The target was the auto-transporter adhesin head GIN domain-containing protein from Flavobacteriales, possibly represented here by a single domain: MRIWFVSLFLLVATFCYSQKSIKKKFRGTYEGEIPSYQVFNGSLPLEIAKTSISVELSKSKISMKIGMLSYEGNLSLSSTETEIIILATIEGLSIPEKITLNKKNKAMIRFGRSPQPNARLTKVKRSKK

The starting design was a 90-residue helical minibinder: SEFEEKVEEFKKEVSKLRKKVNKLRKMVEEKKGSKKKLKKMAKKLFEQLNQLQAELFELDADDEKVKKLIKKVDTLQGVVEHLLNQIAEQ

Predicted complex (target, then binder):
């Protein structure tokens, strides 16, 4: 009995880690802003201005732009009933980016690392002629 | 202990990198140096902070002293990211 449970848990864990494709309806470009915040460096506060952010999701890849800086990476996916959880392994960064995507309204949250705040992004609609 | 010695070594490295970031910030604000030189300095600092972040996570991300150092490194990475954007806009 215990061996069966251990085998089942290992199988489930392996299955979760193997999910790497984003469904087509969630692919595309998301845009938003990282809010401004302050950093104290001893003498004067440094204000880091509000910065544009865009995230492009393809089948298994992510492209992220923060201001004029571009980042490229690969996706690791899991999901709950209501959200897609994306851990993005970005080239040149040691810590994955965490992004959540609401399945219902496609609202995206990119989690900042304190003191950088979270950003809310919305999917860009395709333009019509 | 060996752990506490490593924490103190990382604490010194964080302090060293913070001073370098503050120097770079002043250079960018005062427009001292070519765009290419400032970009190279900022990229080097970004790589060093990224490596230090990885080492802190490997040491013990749940230790309270290590968490404080990780927060300081995260802050410095955000500042350097901001500086890279400022340099790109020059």
């Amino acid at each position: 009995m215990r061996i069966w449970f251990v085998s089942l848990f290992l199988l489930v864990a392996t299955f979760c880690y193997s999910q790497k494709s984003i469904k087509k309806k969630f692919r595309g470009t998301y845009e938003g802003e990282i809010p401004s915040y302050q950093v104290f460096n001893g003498s004067l506060p440094l204000e880091i201005a509000k910065t544009s952010i865009s995230v492009e999701l393809s089948k298994s890849k992510i492209s992220m732009k923060i201001g004029m800086l571009s980042y490229e990476g690969n996706l690791s996916l899991s999901s709950t009933e209501t959200e897609i959880i994306i851990l993005a392994t970005i080239e040149g960064l040691s810590i994955p980016e965490k992004i959540t995507l609401n399945k219902k309204n496609k609202a995206m949250i990119r989690f900042g690392r304190s003191p950088q705040p979270n950003a809310r992004l919305t999917k860009v609609k395709r333009s019509k002629k | 202990s060996e752990f506490e010695e490593k924490v103190e070594e990382f604490k010194k490295e964080v302090s060293k990198l913070r001073k370098k970031v503050n120097k770079l910030r002043k250079m960018v604000e005062e427009k001292k140096g070519s765009k290419k030189k400032l970009k190279k300095m900022a990229k080097k600092l970004f790589e060093q902070l990224n490596q230090l972040q990885a080492e802190l996570f490997e040491l013990d991300a749940d230790d309270e002293k290590v968490k404080k150092l990780i927060k300081k490194v995260d802050t410095l990475q955000g500042v350097v990211e901001h500086l890279l954007n400022q340099i790109a806009e020059q």

The site combined strands and loops of the target. Binder helix 1 reached the target's Asn41 and Leu46, while helix 2 lay against the loop from Gly92 to Ile95. Helix 3 ran from the target's Arg113 and Pro115, past Val39 and Ile48, to the segment from Ile66 to Tyr71.

Every structure and binding outcome described here was computed, and none was measured. Each variant carried substitutions in the binder and was compared with the parent sequence, the most favorable design up to that point.

## Ala54Gly/Asn85Phe

Ala54, in helix 2, grazed the target's Ser94. Asn85, in helix 3, hydrogen-bonded to the target backbone at Ile66 and Met68 and rested against Leu69. The double variant was a far poorer predicted binder, and could not be placed reliably on the target. Phenylalanine cannot supply those hydrogen bonds and glycine tends to destabilize helices, so either substitution may have contributed.

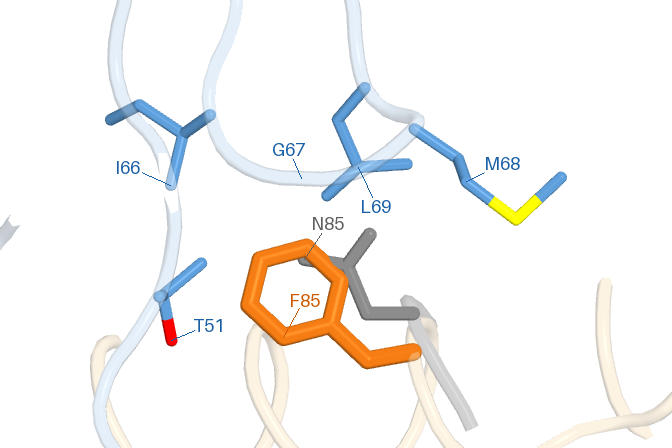
Asn85Phe, with the variant laid onto the earlier pose, showing the old side chain in gray, the new one in orange and target residues Thr51 and Ile66 to Leu69 in blue. In every panel, a dashed line is a polar contact in that particular model; the text follows the consensus of the predictions, so the two can differ.

## Lys71Arg/Asp74His

In helix 3, Lys71 lightly contacted the target's Ser114, and Asp74 formed a salt bridge with the target's Arg113. Predicted affinity decreased when both were replaced. Arg71 only brushed target Pro115, while His74 stayed against Arg113 and hydrogen-bonded to the Ser114 backbone. The salt bridge disappeared, as did the contact of binder Asn50 with target Leu93, but neither substitution could be blamed alone.

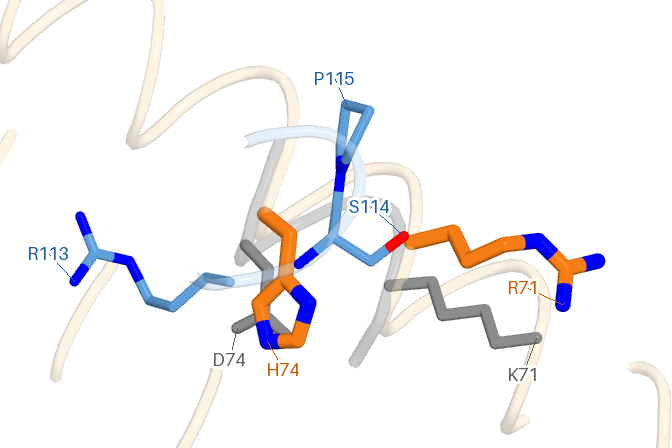
Lys71Arg/Asp74His beside target Arg113, Ser114 and Pro115.

## Asp74Glu

This substitution lengthened the acidic partner of the target's Arg113 by one methylene group. It was expected to reduce affinity. Glu74 still lay against Arg113 but formed no salt bridge, and binder Asn50 again lost contact with target Leu93. The longer side chain probably positioned its charge less well.

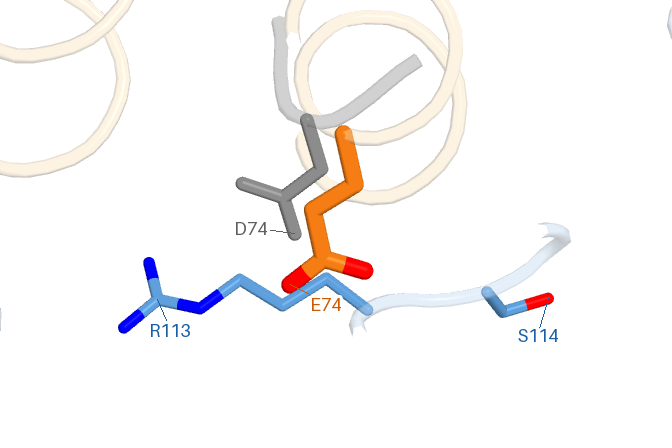
Asp74Glu with target Arg113 and Ser114.

## Asn85Pro

Proline replaced the asparagine that bonded to the target backbone at Ile66 and Met68. Predicted affinity fell sharply, and no dependable binding mode emerged. Proline offers no hydrogen-bond donor and would probably also distort helix 3.

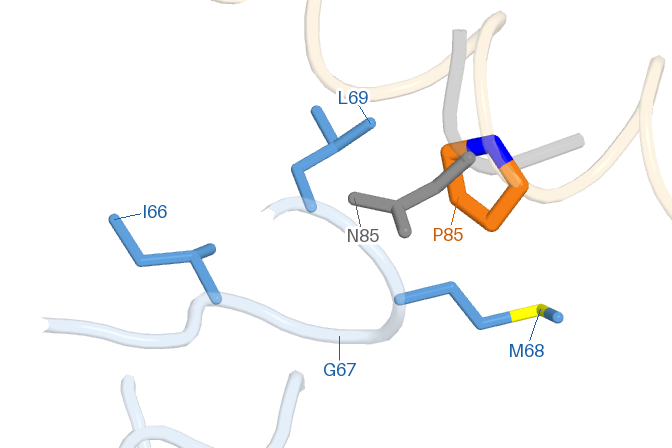
Asn85Pro, laid onto the earlier pose, near target Ile66 to Leu69.

## Ala54Thr

The alanine at the margin of the target's Ser94 became threonine, giving a poorer predicted binder. Thr54 made no persistent contact with the target. So small a change in contacts explained little, although β-branched residues generally suit helices less well than alanine.

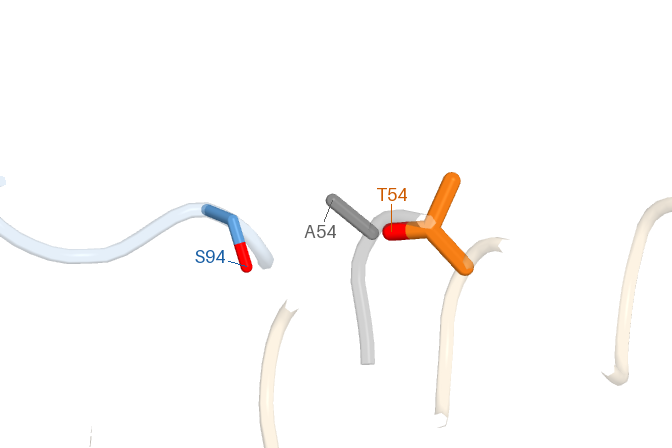
Ala54Thr near target Ser94.

## Gln53Tyr

Gln53, in helix 2, hydrogen-bonded to the target's Ser94 and leaned on Ile95. Tyrosine here was expected to reduce affinity greatly. It retained the Ile95 contact but not the hydrogen bond. Binder Phe57 also lost Ile95, and binder Glu81 lost its bond to target Gln116, suggesting that the bulky ring disturbed the fit beyond its own position.

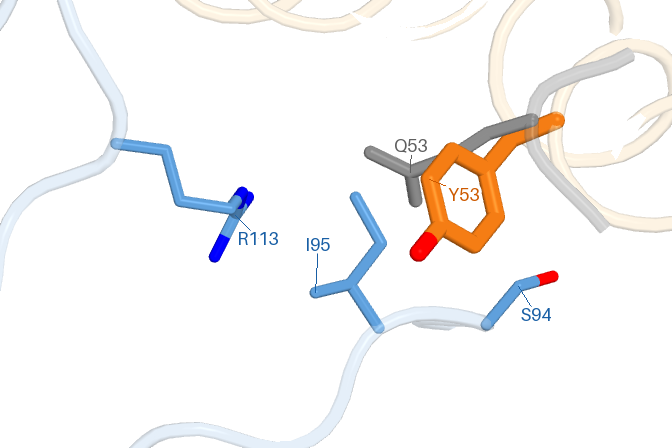
Gln53Tyr with target Ser94, Ile95 and Arg113.

## Gly78Leu

Gly78, in helix 3, had only marginal contact with the target's Tyr37 and Ile48. With leucine, predicted affinity increased, and this variant became the parent sequence. Leu78 lay against target Gln116, and binder Lys71 gained hydrogen bonds to the side chain and backbone of target Ser114. Binder Thr75 loosened from target Pro115, and binder Glu81 lost its bond to Gln116. Leucine probably filled space that glycine left empty, while also stabilizing the helix.

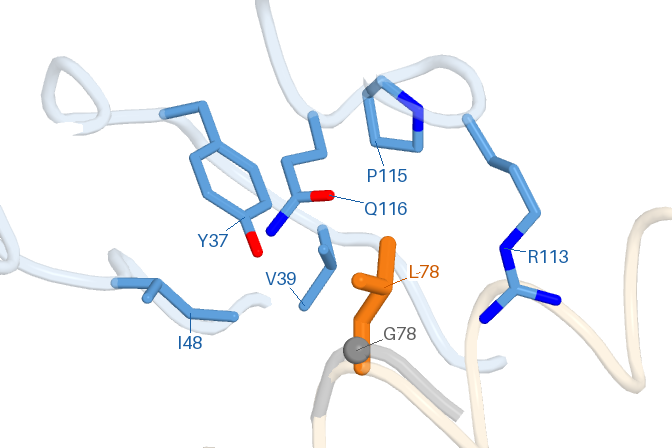
Gly78Leu among target Tyr37, Ile48, Pro115 and Gln116.

## Thr75Phe

In the new parent sequence, Thr75 only skimmed the target's Val39, Phe40 and Pro115. The phenylalanine variant was a poorer predicted binder. Its ring made firmer contact with Val39 and Pro115, but binder Lys71 lost its bonds to target Ser114. The ring may have crowded this loop, offsetting the added packing.

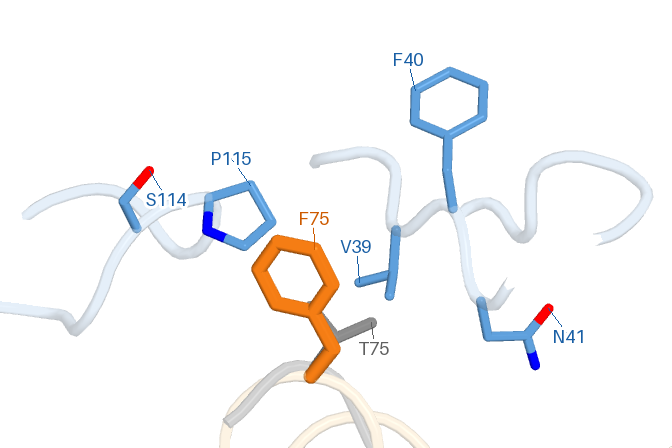
Thr75Phe with target Val39, Phe40, Ser114 and Pro115.

## Phe46Ile/Lys71Gly

Phe46, in helix 2, rested on the target's Leu93, and Lys71 bonded to the target's Ser114. Shortening both lowered predicted affinity. Neither new residue held a lasting contact, and binder Glu81 shifted from target Ile66 and Tyr71 to Leu69. Both side chains were probably too short to reach their partners, though their separate effects were unresolved.

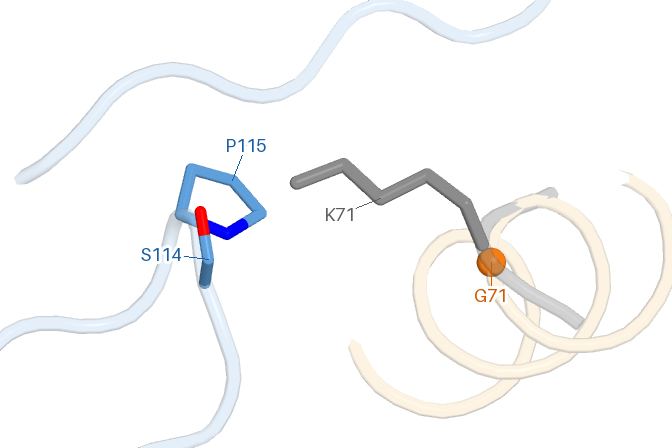
Lys71Gly near target Ser114 and Pro115.

## Leu78Phe

Leu78, which lay against the target's Gln116, was enlarged to phenylalanine. Predicted affinity was essentially unchanged, and leucine was retained. The ring reached target Tyr37, Arg113 and Pro115 as well as Gln116, while binder Lys71 lost its bonds to target Ser114. Broader packing may have balanced the lost polar contacts.

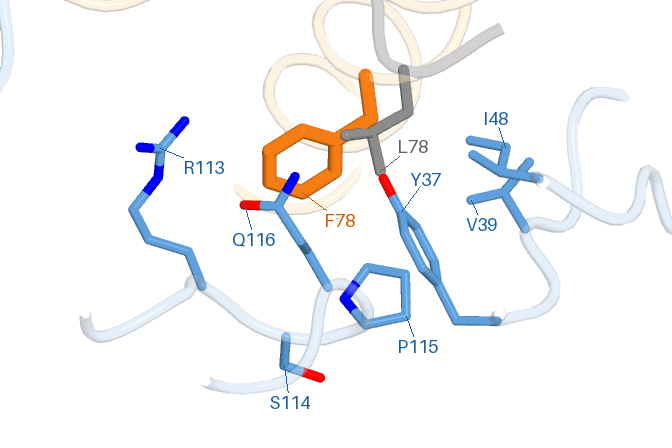
Leu78Phe among target Tyr37, Arg113, Pro115 and Gln116.

## Leu76Asn

Leu76, in helix 3, made glancing contact with the target's Asn41. Asparagine was expected to enhance affinity and was carried forward with Leu78. Asn76 hydrogen-bonded to Asn41, and binder Arg25 gained a bond to the target backbone at Leu44. An amide probably complemented this polar loop residue better than a hydrocarbon side chain could.

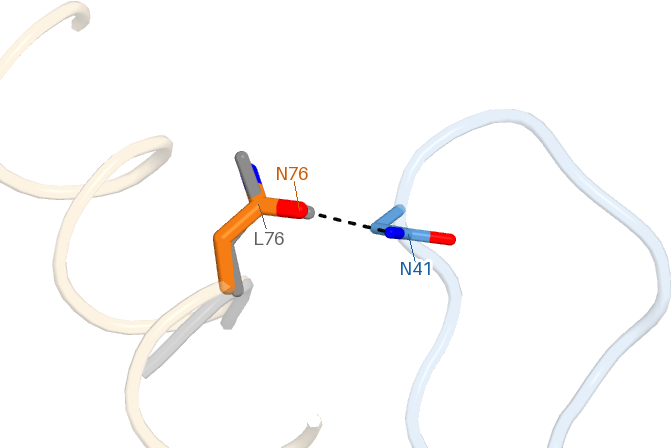
Leu76Asn beside target Asn41.

## Asp74Tyr/Glu81Gln

Asp74 paired with the target's Arg113, while Glu81 contacted the target's Ile66 and hydrogen-bonded to Tyr71. Removing both charges left predicted affinity about level, and the variant was not adopted. Tyr74 lay against Arg113 and bonded to its backbone, and Gln81 kept the Tyr71 bond while contacting Leu69.

Elsewhere, binder Phe57 and Leu78 gained contact with target Ser94 and Pro115, respectively. Binder Asn50 lost its bonds to target Gly92 and Ser94, and binder Gln77 its bond to Arg113. The salt bridge thus appeared replaceable, at least in this combination.

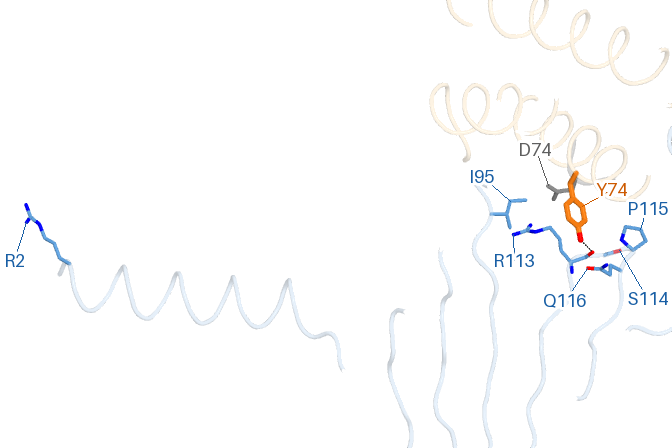
Asp74Tyr with target Ile95 and Arg113 to Gln116.

## Asn50Gln

Asn50, in helix 2, contacted the target's Leu93 and hydrogen-bonded to the Gly92 backbone and, through its own backbone, to Ser94. Extending it to glutamine decreased predicted affinity. Gln50 kept the Gly92 bond and touched Gly92 and Leu93, but the Ser94 bond was lost, as was that between binder Gln77 and target Arg113. Because the preceding variant tolerated those losses, a poorer fit of the longer side chain may have mattered more.

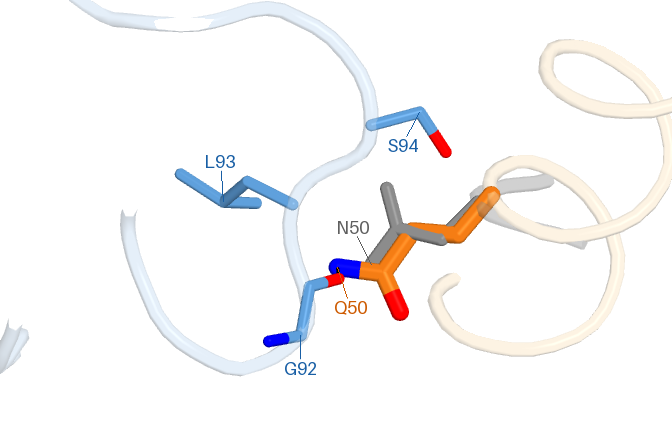
Asn50Gln against target Gly92, Leu93 and Ser94.

## Glu89Ala

Glu89, near the end of helix 3, had no consistent partner on the target. Alanine made little difference to predicted affinity and was not kept. It merely grazed target Met68, as befits a peripheral position.

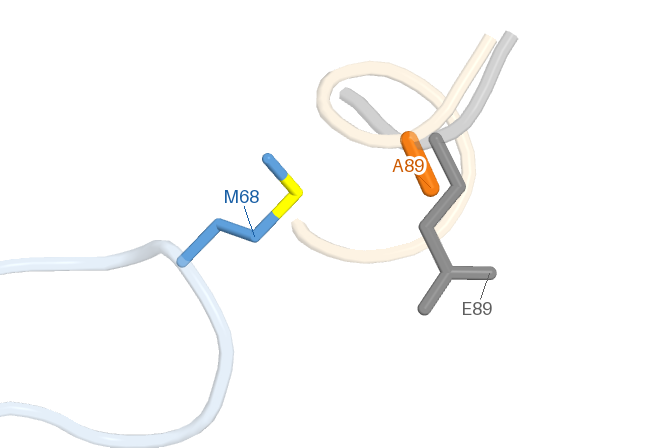
Glu89Ala near target Met68.

## Gln77Asp

Gln77 hydrogen-bonded to the target's Arg113. The aspartate variant was a comparable predicted binder, so the parent sequence stood. Asp77 formed a salt bridge with Arg113, which may have added little because binder Asp74 already paired with that charge.

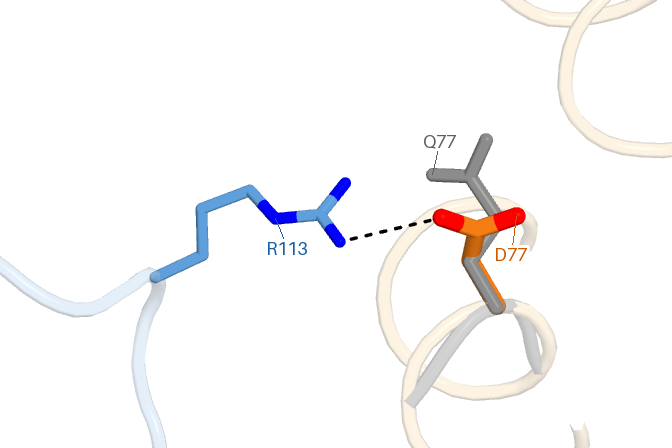
Gln77Asp beside target Arg113.

## Ala54Arg/Leu78Val

Ala54 brushed the target's Ser94, and Leu78 contacted the target's Gln116. Together, these substitutions were expected to reduce affinity. Arg54 pressed against Ser94, Val78 contacted target Tyr37 instead of Gln116, and binder Glu81 regained its bond to Gln116. Valine may have filled the space less well, but the effect of arginine could not be separated.

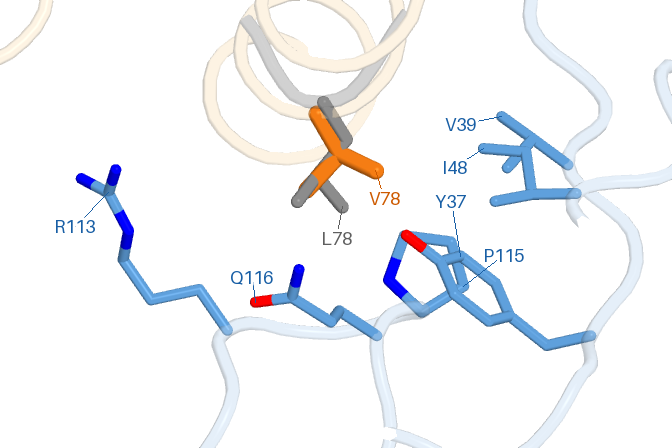
Leu78Val among target Tyr37, Ile48, Pro115 and Gln116.

## Asn85Tyr

Asn85 still bonded to the target backbone at Ile66 and Met68, and touched Gly67 and Leu69. Tyrosine produced a much poorer predicted binder. The ring lay against target Thr51 and Gly67 without those bonds. Binder Phe46 moved from target Leu93 to Leu69 and Tyr71, binder Lys39 met target Met68, and binder Arg25 lost its bonds to the target backbone at Leu44 and Pro45. The binder appeared to have shifted, implying that the small amide helped to fix its register.

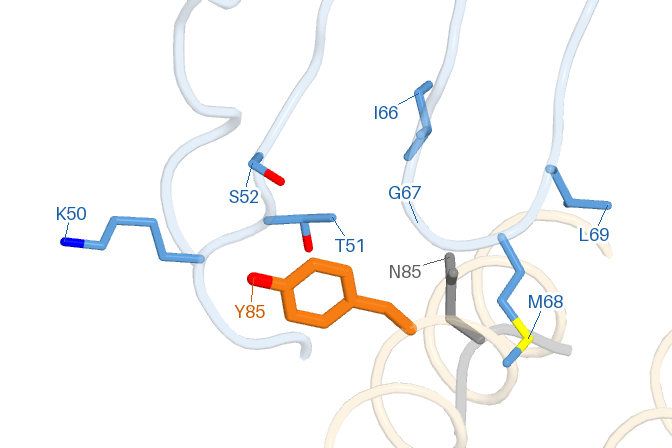
Asn85Tyr with target Thr51 and Ile66 to Leu69.

## Lys67Ser/Glu81Ile

Lys67 made no regular contact with the target, whereas Glu81 touched the target's Ile66 and bonded to Tyr71. Predicted affinity declined in the double variant. Ser67 remained uninvolved, Ile81 only skimmed target Leu69 and Tyr71, and binder Asn85 lost its bond to Ile66. Loss of the polar group at position 81 was a plausible cause, although it was not tested alone.

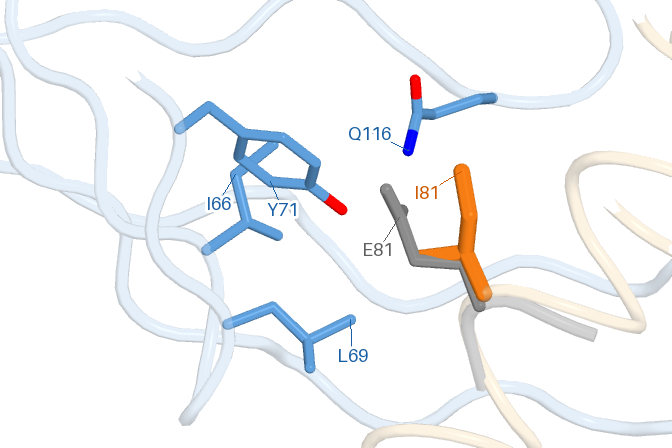
Glu81Ile with target Ile66, Leu69, Tyr71 and Gln116.

## Gln53Leu/Ala88Leu

In this parent sequence, Gln53 lay against the target's Ile95 without its earlier hydrogen bond, and Ala88 touched the target's Met68. The double variant was a better predicted binder and became the parent sequence. Leu53 kept the Ile95 contact, and Leu88 covered both Met68 and Leu69.

Binder Phe46 gained contact with target Tyr71, and binder Asn50 bonded to the backbone of target Ser94. Binder Arg18 and Gln77 lost their contacts with target Asn41 and Arg113, respectively. Both leucines faced nonpolar partners and probably improved hydrophobic burial, but neither could be credited individually.

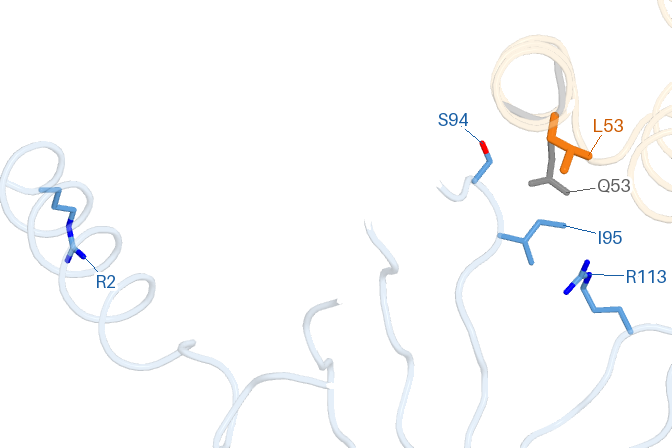
Gln53Leu with target Ser94, Ile95 and Arg113.

## The final design and the preferences of the target

The best design overall combined Gln53Leu, Leu76Asn, Gly78Leu and Ala88Leu. It was a far better predicted binder than the starting design, with a confidently modelled interface.

Its sequence was: SEFEEKVEEFKKEVSKLRKKVNKLRKMVEEKKGSKKKLKKMAKKLFEQLNQLLAELFELDADDEKVKKLIKKVDTNQLVVEHLLNQILEQ

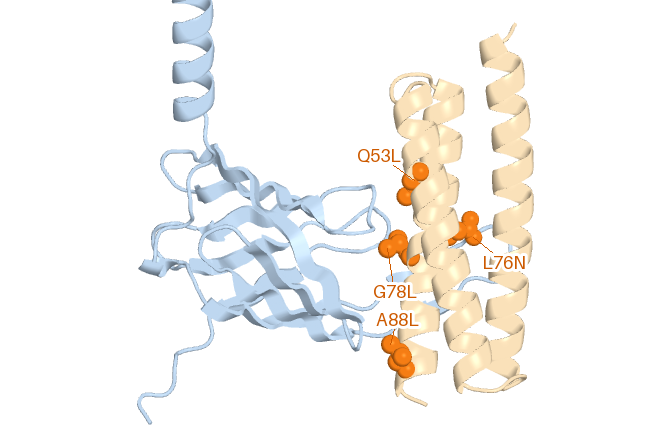
The final complex, with the target in pale blue, the binder in pale orange and side chains that differ from the start as orange spheres.

The predictions favored short amides where the binder met polar groups of the target: Asn85 against the backbone at Ile66 and Met68, Asn50 against the loop from Gly92 to Ser94, and Asn76 against Asn41. At binder position 81, glutamate or glutamine preserved the bond to target Tyr71. Asp74 suited target Arg113, although tyrosine was tolerated alongside Gln81, and a further acid at position 77 brought no predicted gain.

Nonpolar side chains carried much of the remaining interface. Binder position 78 favored leucine or phenylalanine over glycine, and the leucines at 53 and 88 were favored as a pair, facing target Ile95 and the Met68 and Leu69 patch. Binder Phe46 covered target Tyr71 and Leu93, while Phe57, Val79 and Leu84 supplied packing that was never varied.

The predictions argued most strongly against aromatic residues or proline at binder position 85 and tyrosine at 53. They also disfavored lengthening Asn50 to glutamine or Asp74 to glutamate, placing phenylalanine at 75, and exchanging Ala54 for threonine. Added bulk was favored only where it appeared to fill space without unseating the rest of the interface.